Interviewer: The target is a bacterial NUDIX domain-containing protein, with this sequence: MDGTFVMADNFNSPSLLQAASIPYFEGNVCLVTSKSGKRWVIPKGSISKGKTAAETALLEAWEEAGLTGKLNNNPLGSYRYSKSGLSYLVTVFLMQVSSVAEVYPEHRQRLRKWVSISEANTLVQEKDLLDLLQSLPLDFALQDKSNSKAENSQGEVISR

The starting design is a 64-residue minibinder: QPFRFEENALYYEHEITFSAIVGGKSYEGTYTYYIQVSKESEELREKYRKEAFELFKEFIKENQ

Where does it sit on the target?

Designer: Its first strand pairs with the target's N-terminal strand, roughly Thr4 to Ser15. Its opening loop lies against target Ile47 to Glu55, and its helix covers side chains of the target strand. All structures and outcomes here are computed predictions, with no experimental check.

Interviewer: Each trial modifies the best design so far, the parent. How does Gly29Ile+Thr32Tyr fare?

Designer: Predicted affinity is much lower. In the binder's second strand, Gly29 grazes target Ala150, while Thr32 makes backbone hydrogen bonds with target Asn152 and Gln154. The variant has no reliable placement. Added bulk may disturb that pairing, though neither replacement can be blamed alone.

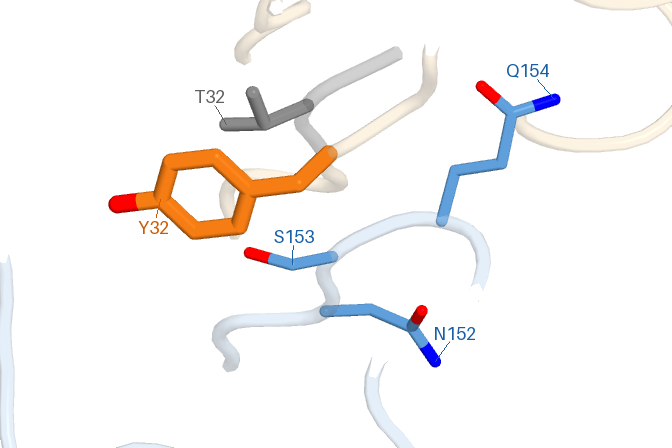
Thr32Tyr overlaid on the parent's pose, with the old side chain gray, the new one orange, and target Asn152, Ser153 and Gln154 blue. These views use one predicted model apiece and draw its polar contacts as dashes; the text follows the consensus of the predictions, so the two can differ.

Interviewer: What about His14Lys, in the first strand?

Designer: Computed binding goes down sharply. Binder His14 hydrogen-bonds to target Asp9 and rests against it and Phe11; with lysine, the complex becomes uncertain. Lysine could complement the aspartate's charge, so the ring's shape and bonding geometry probably matter more.

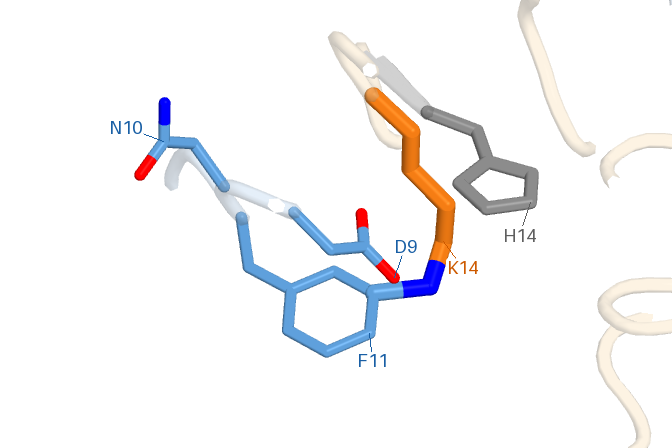
His14Lys with target Asp9, Asn10 and Phe11.

Interviewer: And Val22Arg+Arg49Val?

Designer: It scores below the parent. Val22, in the binder's first strand, only brushes target Met1 and Asp2, but Arg49 in its helix lies against target Met7 and forms a salt bridge with Asp9. The variant cannot be placed confidently. Losing that bridge is a plausible cause, although this trial does not isolate it.

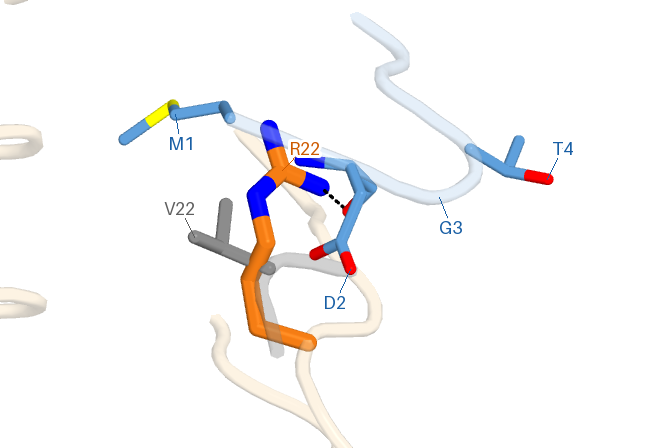
Val22Arg with target Met1, Asp2, Gly3 and Thr4.

Interviewer: What happens with Glu15Asn+Glu40Phe?

Designer: Predicted affinity is higher, and this becomes the parent. Binder Asn15 keeps the first strand's backbone pairing with target Asn10. In a binder loop, Phe40 meets target Phe11 as the glutamate does, perhaps as a better partner for an aromatic ring. Binder Arg45 also gains a salt bridge to target Asp9, while some packing elsewhere is lost. Either replacement could be responsible.

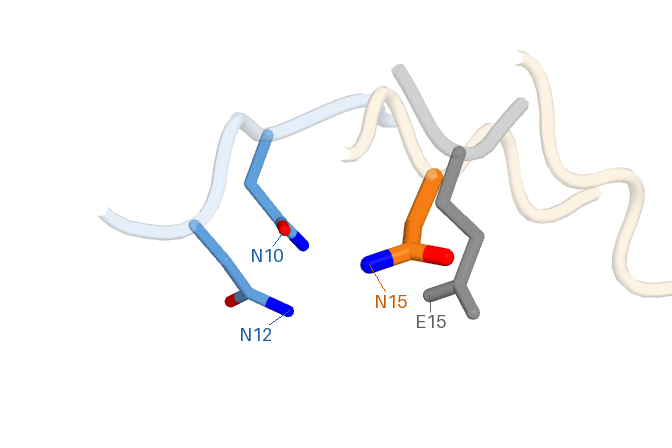
Glu15Asn with target Asn10 and Asn12.

Interviewer: How does Glu7Asn+Glu13Gln compare?

Designer: It scores far below the new parent. Binder Glu7, in the opening loop, touches target Lys49. Binder Glu13, in the first strand, hydrogen-bonds to target Asn12, contacts Leu89 and forms a salt bridge with Arg80. No dependable pose remains. Both replacements remove negative charge beside a positive target residue, which may explain the loss.

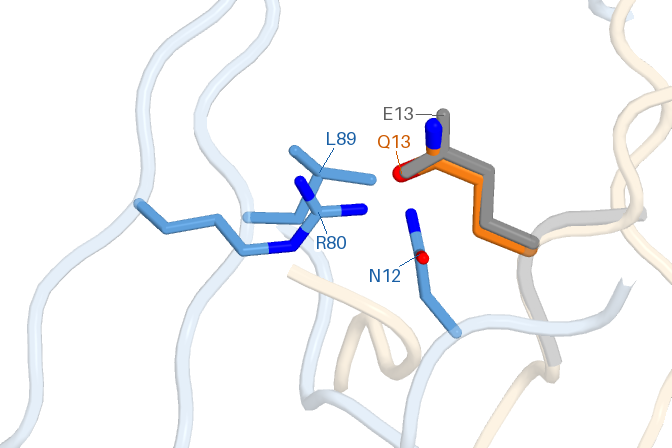
Glu13Gln overlaid on the parent's pose, with target Asn12, Arg80 and Leu89.

Interviewer: What does Thr17Ile do?

Designer: Computed binding is essentially unchanged, so the parent keeps threonine. Both residues pair with target Ala8 through the backbone. Both are also beta-branched, a shape that suits strands and may explain the tolerance.

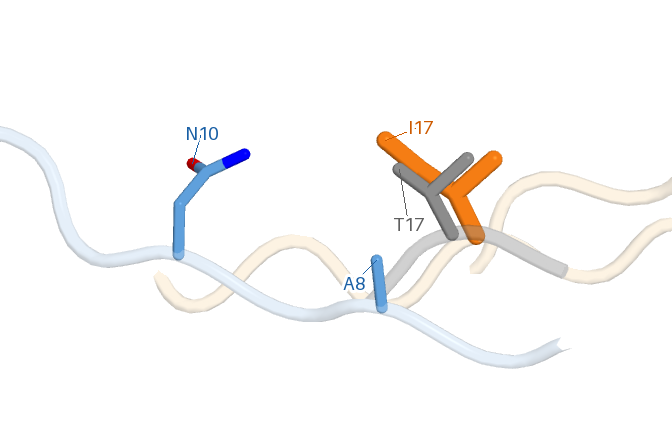
Thr17Ile with target Ala8 and Asn10.

Interviewer: And Glu28Gln+Glu51Ile?

Designer: Predicted affinity is far lower. Neither binder Glu28, in the second strand, nor Glu51, in the helix, touches the target consistently in the parent, yet the variant's placement is unreliable. The contacts do not explain this.

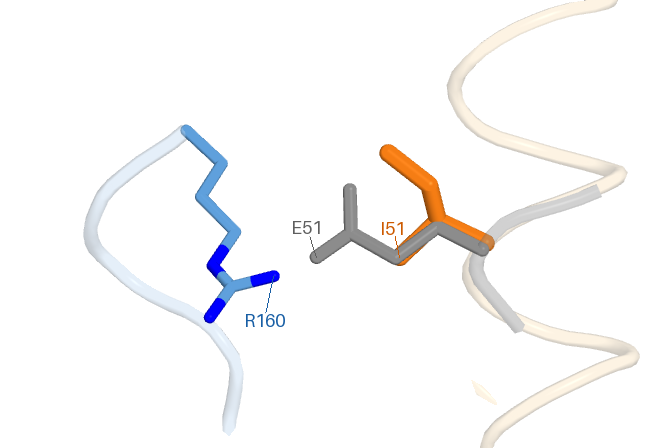
Glu51Ile overlaid on the parent's pose, with target Arg160.

Interviewer: What about Tyr12Ile, in the first strand?

Designer: Computed binding goes down. Binder Tyr12 spans target Phe11 and Pro14, whereas isoleucine reaches only Phe11, and the binder shifts. Aromatic rings often stack well on proline, so the smaller side chain probably leaves useful surface uncovered.

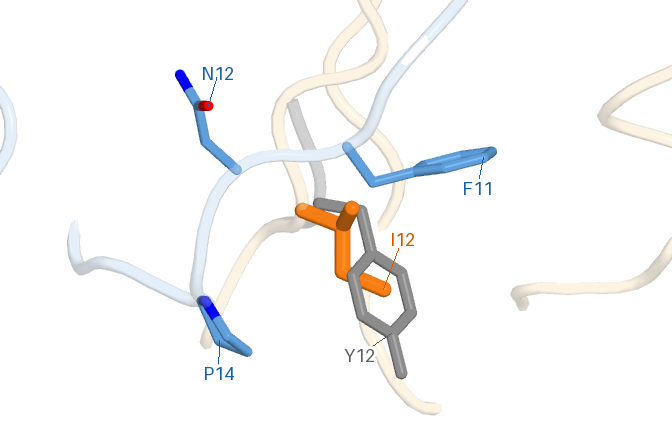
Tyr12Ile with target Phe11, Asn12 and Pro14.

Interviewer: How does Phe3Asn+Ala20His fare?

Designer: It scores above the parent, and both replacements carry forward. Binder loop position 3 only skims target Lys51 and Thr52, before and after. In the first strand, His20 keeps alanine's contact with target Phe5 and adds a hydrogen bond to the backbone of Thr4. The pose moves, with binder Phe18 meeting target Phe5 as binder Val22 and Ile60 leave it. The new bond may help, but the two replacements are not separated.

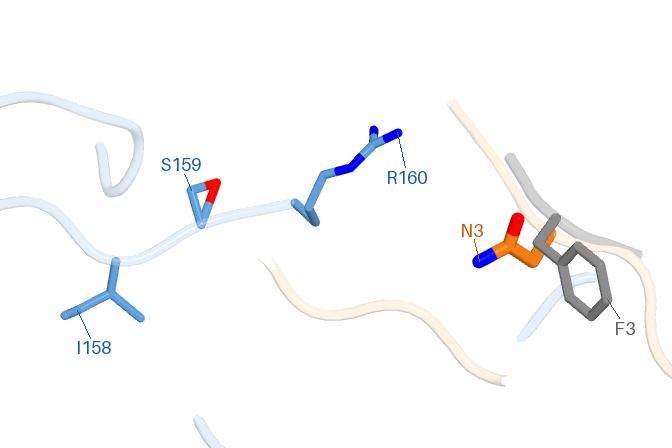
Phe3Asn with target Ile158, Ser159 and Arg160.

Interviewer: What comes of Asn3Gln?

Designer: Computed binding goes up, making this the parent. Glutamine carries the same amide on a longer side chain and still only skims target Lys51 and Thr52. The binder repositions, but no new contact accounts for the gain.

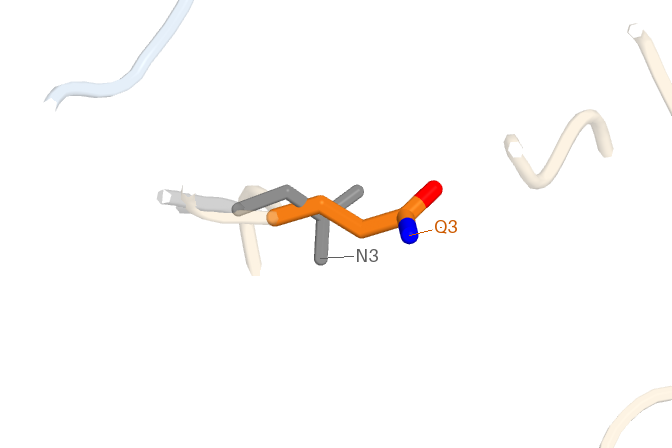
Asn3Gln, with no target residue close enough to be drawn.

Interviewer: And Glu62Asp?

Designer: It scores about level with the parent, which stays. Neither residue at this position near the end of the binder's helix has a lasting target contact, and the charge is conserved, so the interface probably feels little difference.

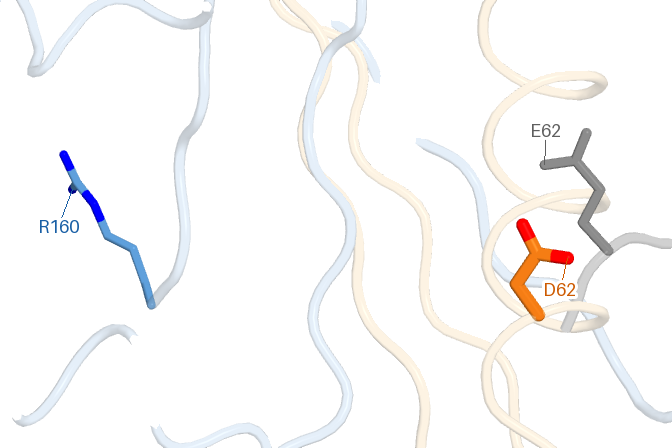
Glu62Asp with target Arg160.

Interviewer: What happens with Glu6Lys+Asn8Asp, in the opening loop?

Designer: Predicted affinity is lower. Binder Glu6 lightly touches target Ile47 and Lys49, and lysine loses that contact. Binder position 8 grazes target Leu16 either way, and the pose shifts. Repulsion between the new lysine and target Lys49 is possible, though the aspartate may contribute too.

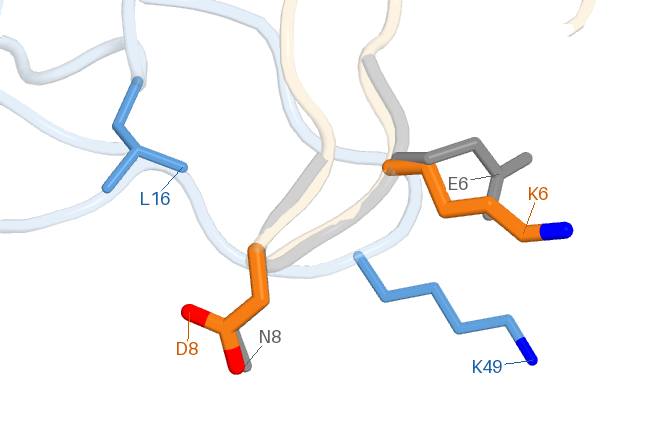
Glu6Lys+Asn8Asp with target Leu16 and Lys49.

Interviewer: How about Glu6Lys+Glu13Tyr?

Designer: Computed binding goes down steeply, and no trustworthy pose emerges. Besides reversing the charge near target Lys49, this removes binder Glu13, with its side-chain bonds to target Asn12 and Arg80. Tyrosine cannot form that salt bridge. The previous trial retains a pose with Glu6Lys, which points toward position 13, although that position is never changed alone.

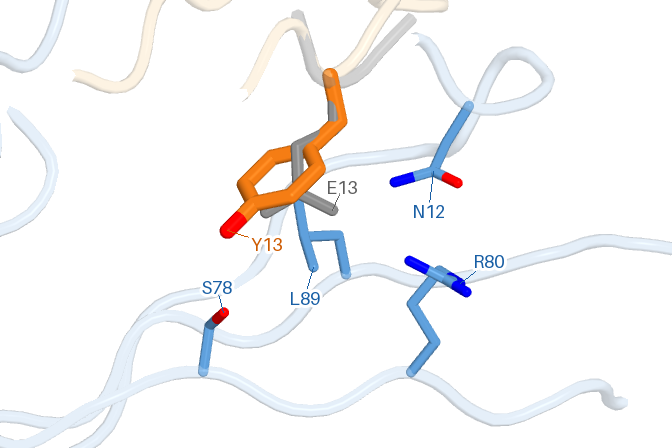
Glu13Tyr with target Asn12, Ser78, Arg80 and Leu89.

Interviewer: What does Phe5Ile+Glu58Arg do?

Designer: It scores far below the parent. The binder's own Phe5, in the opening loop, nestles against target Leu17 and Ile47 and makes backbone hydrogen bonds with Gly50 and Lys51. Isoleucine leaves only glancing contacts, and binder Arg4 loses its packing against target Thr52. Binder helix position 58 has no regular contact either way, so the likelier cause is losing a ring that seats the loop.

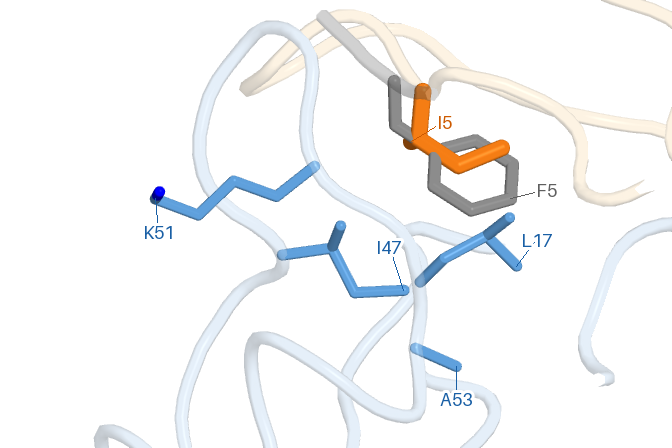
Phe5Ile with target Leu17, Ile47, Lys51 and Ala53.

Interviewer: And Gln3Tyr?

Designer: Predicted affinity is much lower. Tyrosine trades glutamine's faint contact with target Lys51 and Thr52 for packing against target Glu156. A new contact is therefore no guarantee of improvement, and the size of this loss is unexplained.

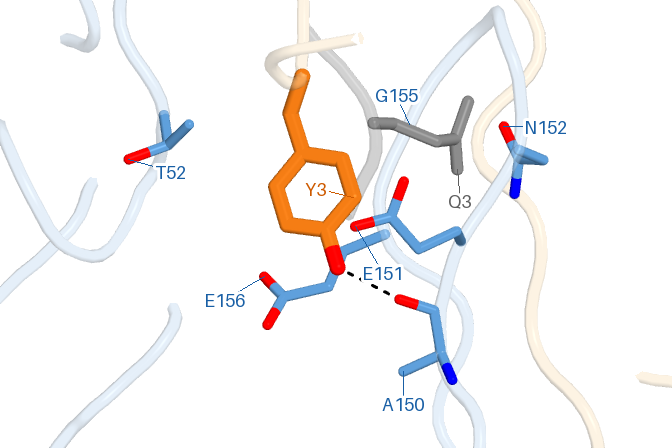
Gln3Tyr with target Thr52, Ala150, Glu151, Asn152, Gly155 and Glu156.

Interviewer: How does Asn15Glu compare?

Designer: Computed binding goes down. Backbone pairing with target Asn10 persists, but binder Ile60 takes over from Phe18 against target Phe5, and binder His20 gains packing against target Thr4. This reversal isolates position 15: asparagine is favored over the starting glutamate in this parent, though its own contacts do not show why.

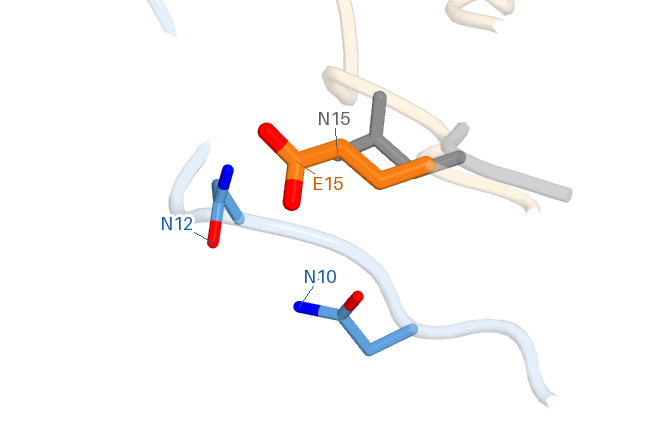
Asn15Glu with target Asn10 and Asn12.

Interviewer: What about Gln3Asp?

Designer: It scores below the parent, so glutamine stays. Aspartate brushes target Ala53 as well as Lys51 and Thr52, and binder Phe5 gains contact with target Thr52. These small additions offer no clear reason for the decline.

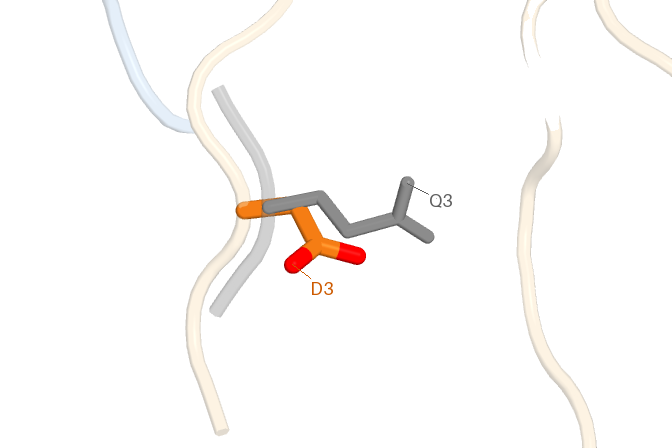
Gln3Asp, with no target residue near enough to be drawn.

Interviewer: Which design ranks highest overall?

Designer: The one from the Asn3Gln trial, which differs from the start by Phe3Gln+Glu15Asn+Ala20His+Glu40Phe. Its predicted affinity is far higher than the starting design's, and its interface is modelled with confidence. Its sequence is: QPQRFEENALYYEHNITFSHIVGGKSYEGTYTYYIQVSKFSEELREKYRKEAFELFKEFIKENQ

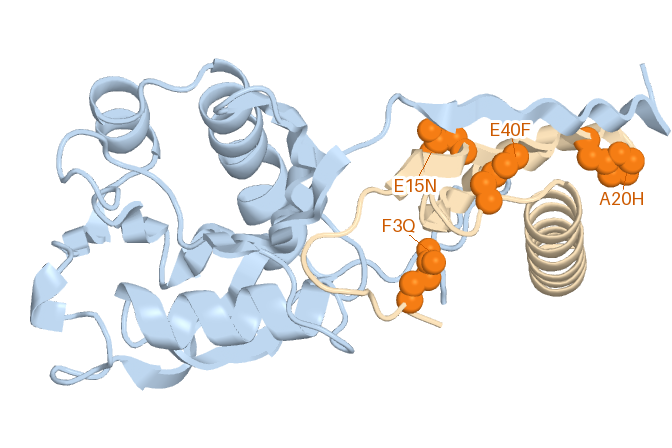
The whole final complex, with the target pale blue, the binder pale orange, and side chains that differ from the start as orange spheres.

Interviewer: So what does this target want from a binder?

Designer: The predictions favor a strand that pairs with the target's N-terminal strand and presents well-matched side chains. That means an aromatic Tyr12 across target Phe11 and Pro14, His14 against target Asp9, and probably an acidic Glu13 facing target Arg80. Neutral asparagine is preferred to glutamate at binder position 15, while position 17 accepts threonine or isoleucine.

In the binder's opening loop, they favor glutamine at position 3 and, apparently, an aromatic Phe5 against target Leu17 and Ile47. Binder His20 by target Thr4, Phe40 on target Phe11 and Arg49 beside target Asp9 also look worth keeping, though the evidence for each comes from paired replacements.

In the binder, the predictions argue against lysine at 14, isoleucine at 12, and tyrosine or aspartate at 3. Less certainly, they discourage adding bulk at 29 and 32 or removing negative charge near target Lys49 and Arg80. Even residues without steady target contacts call for care, as Glu28Gln+Glu51Ile shows.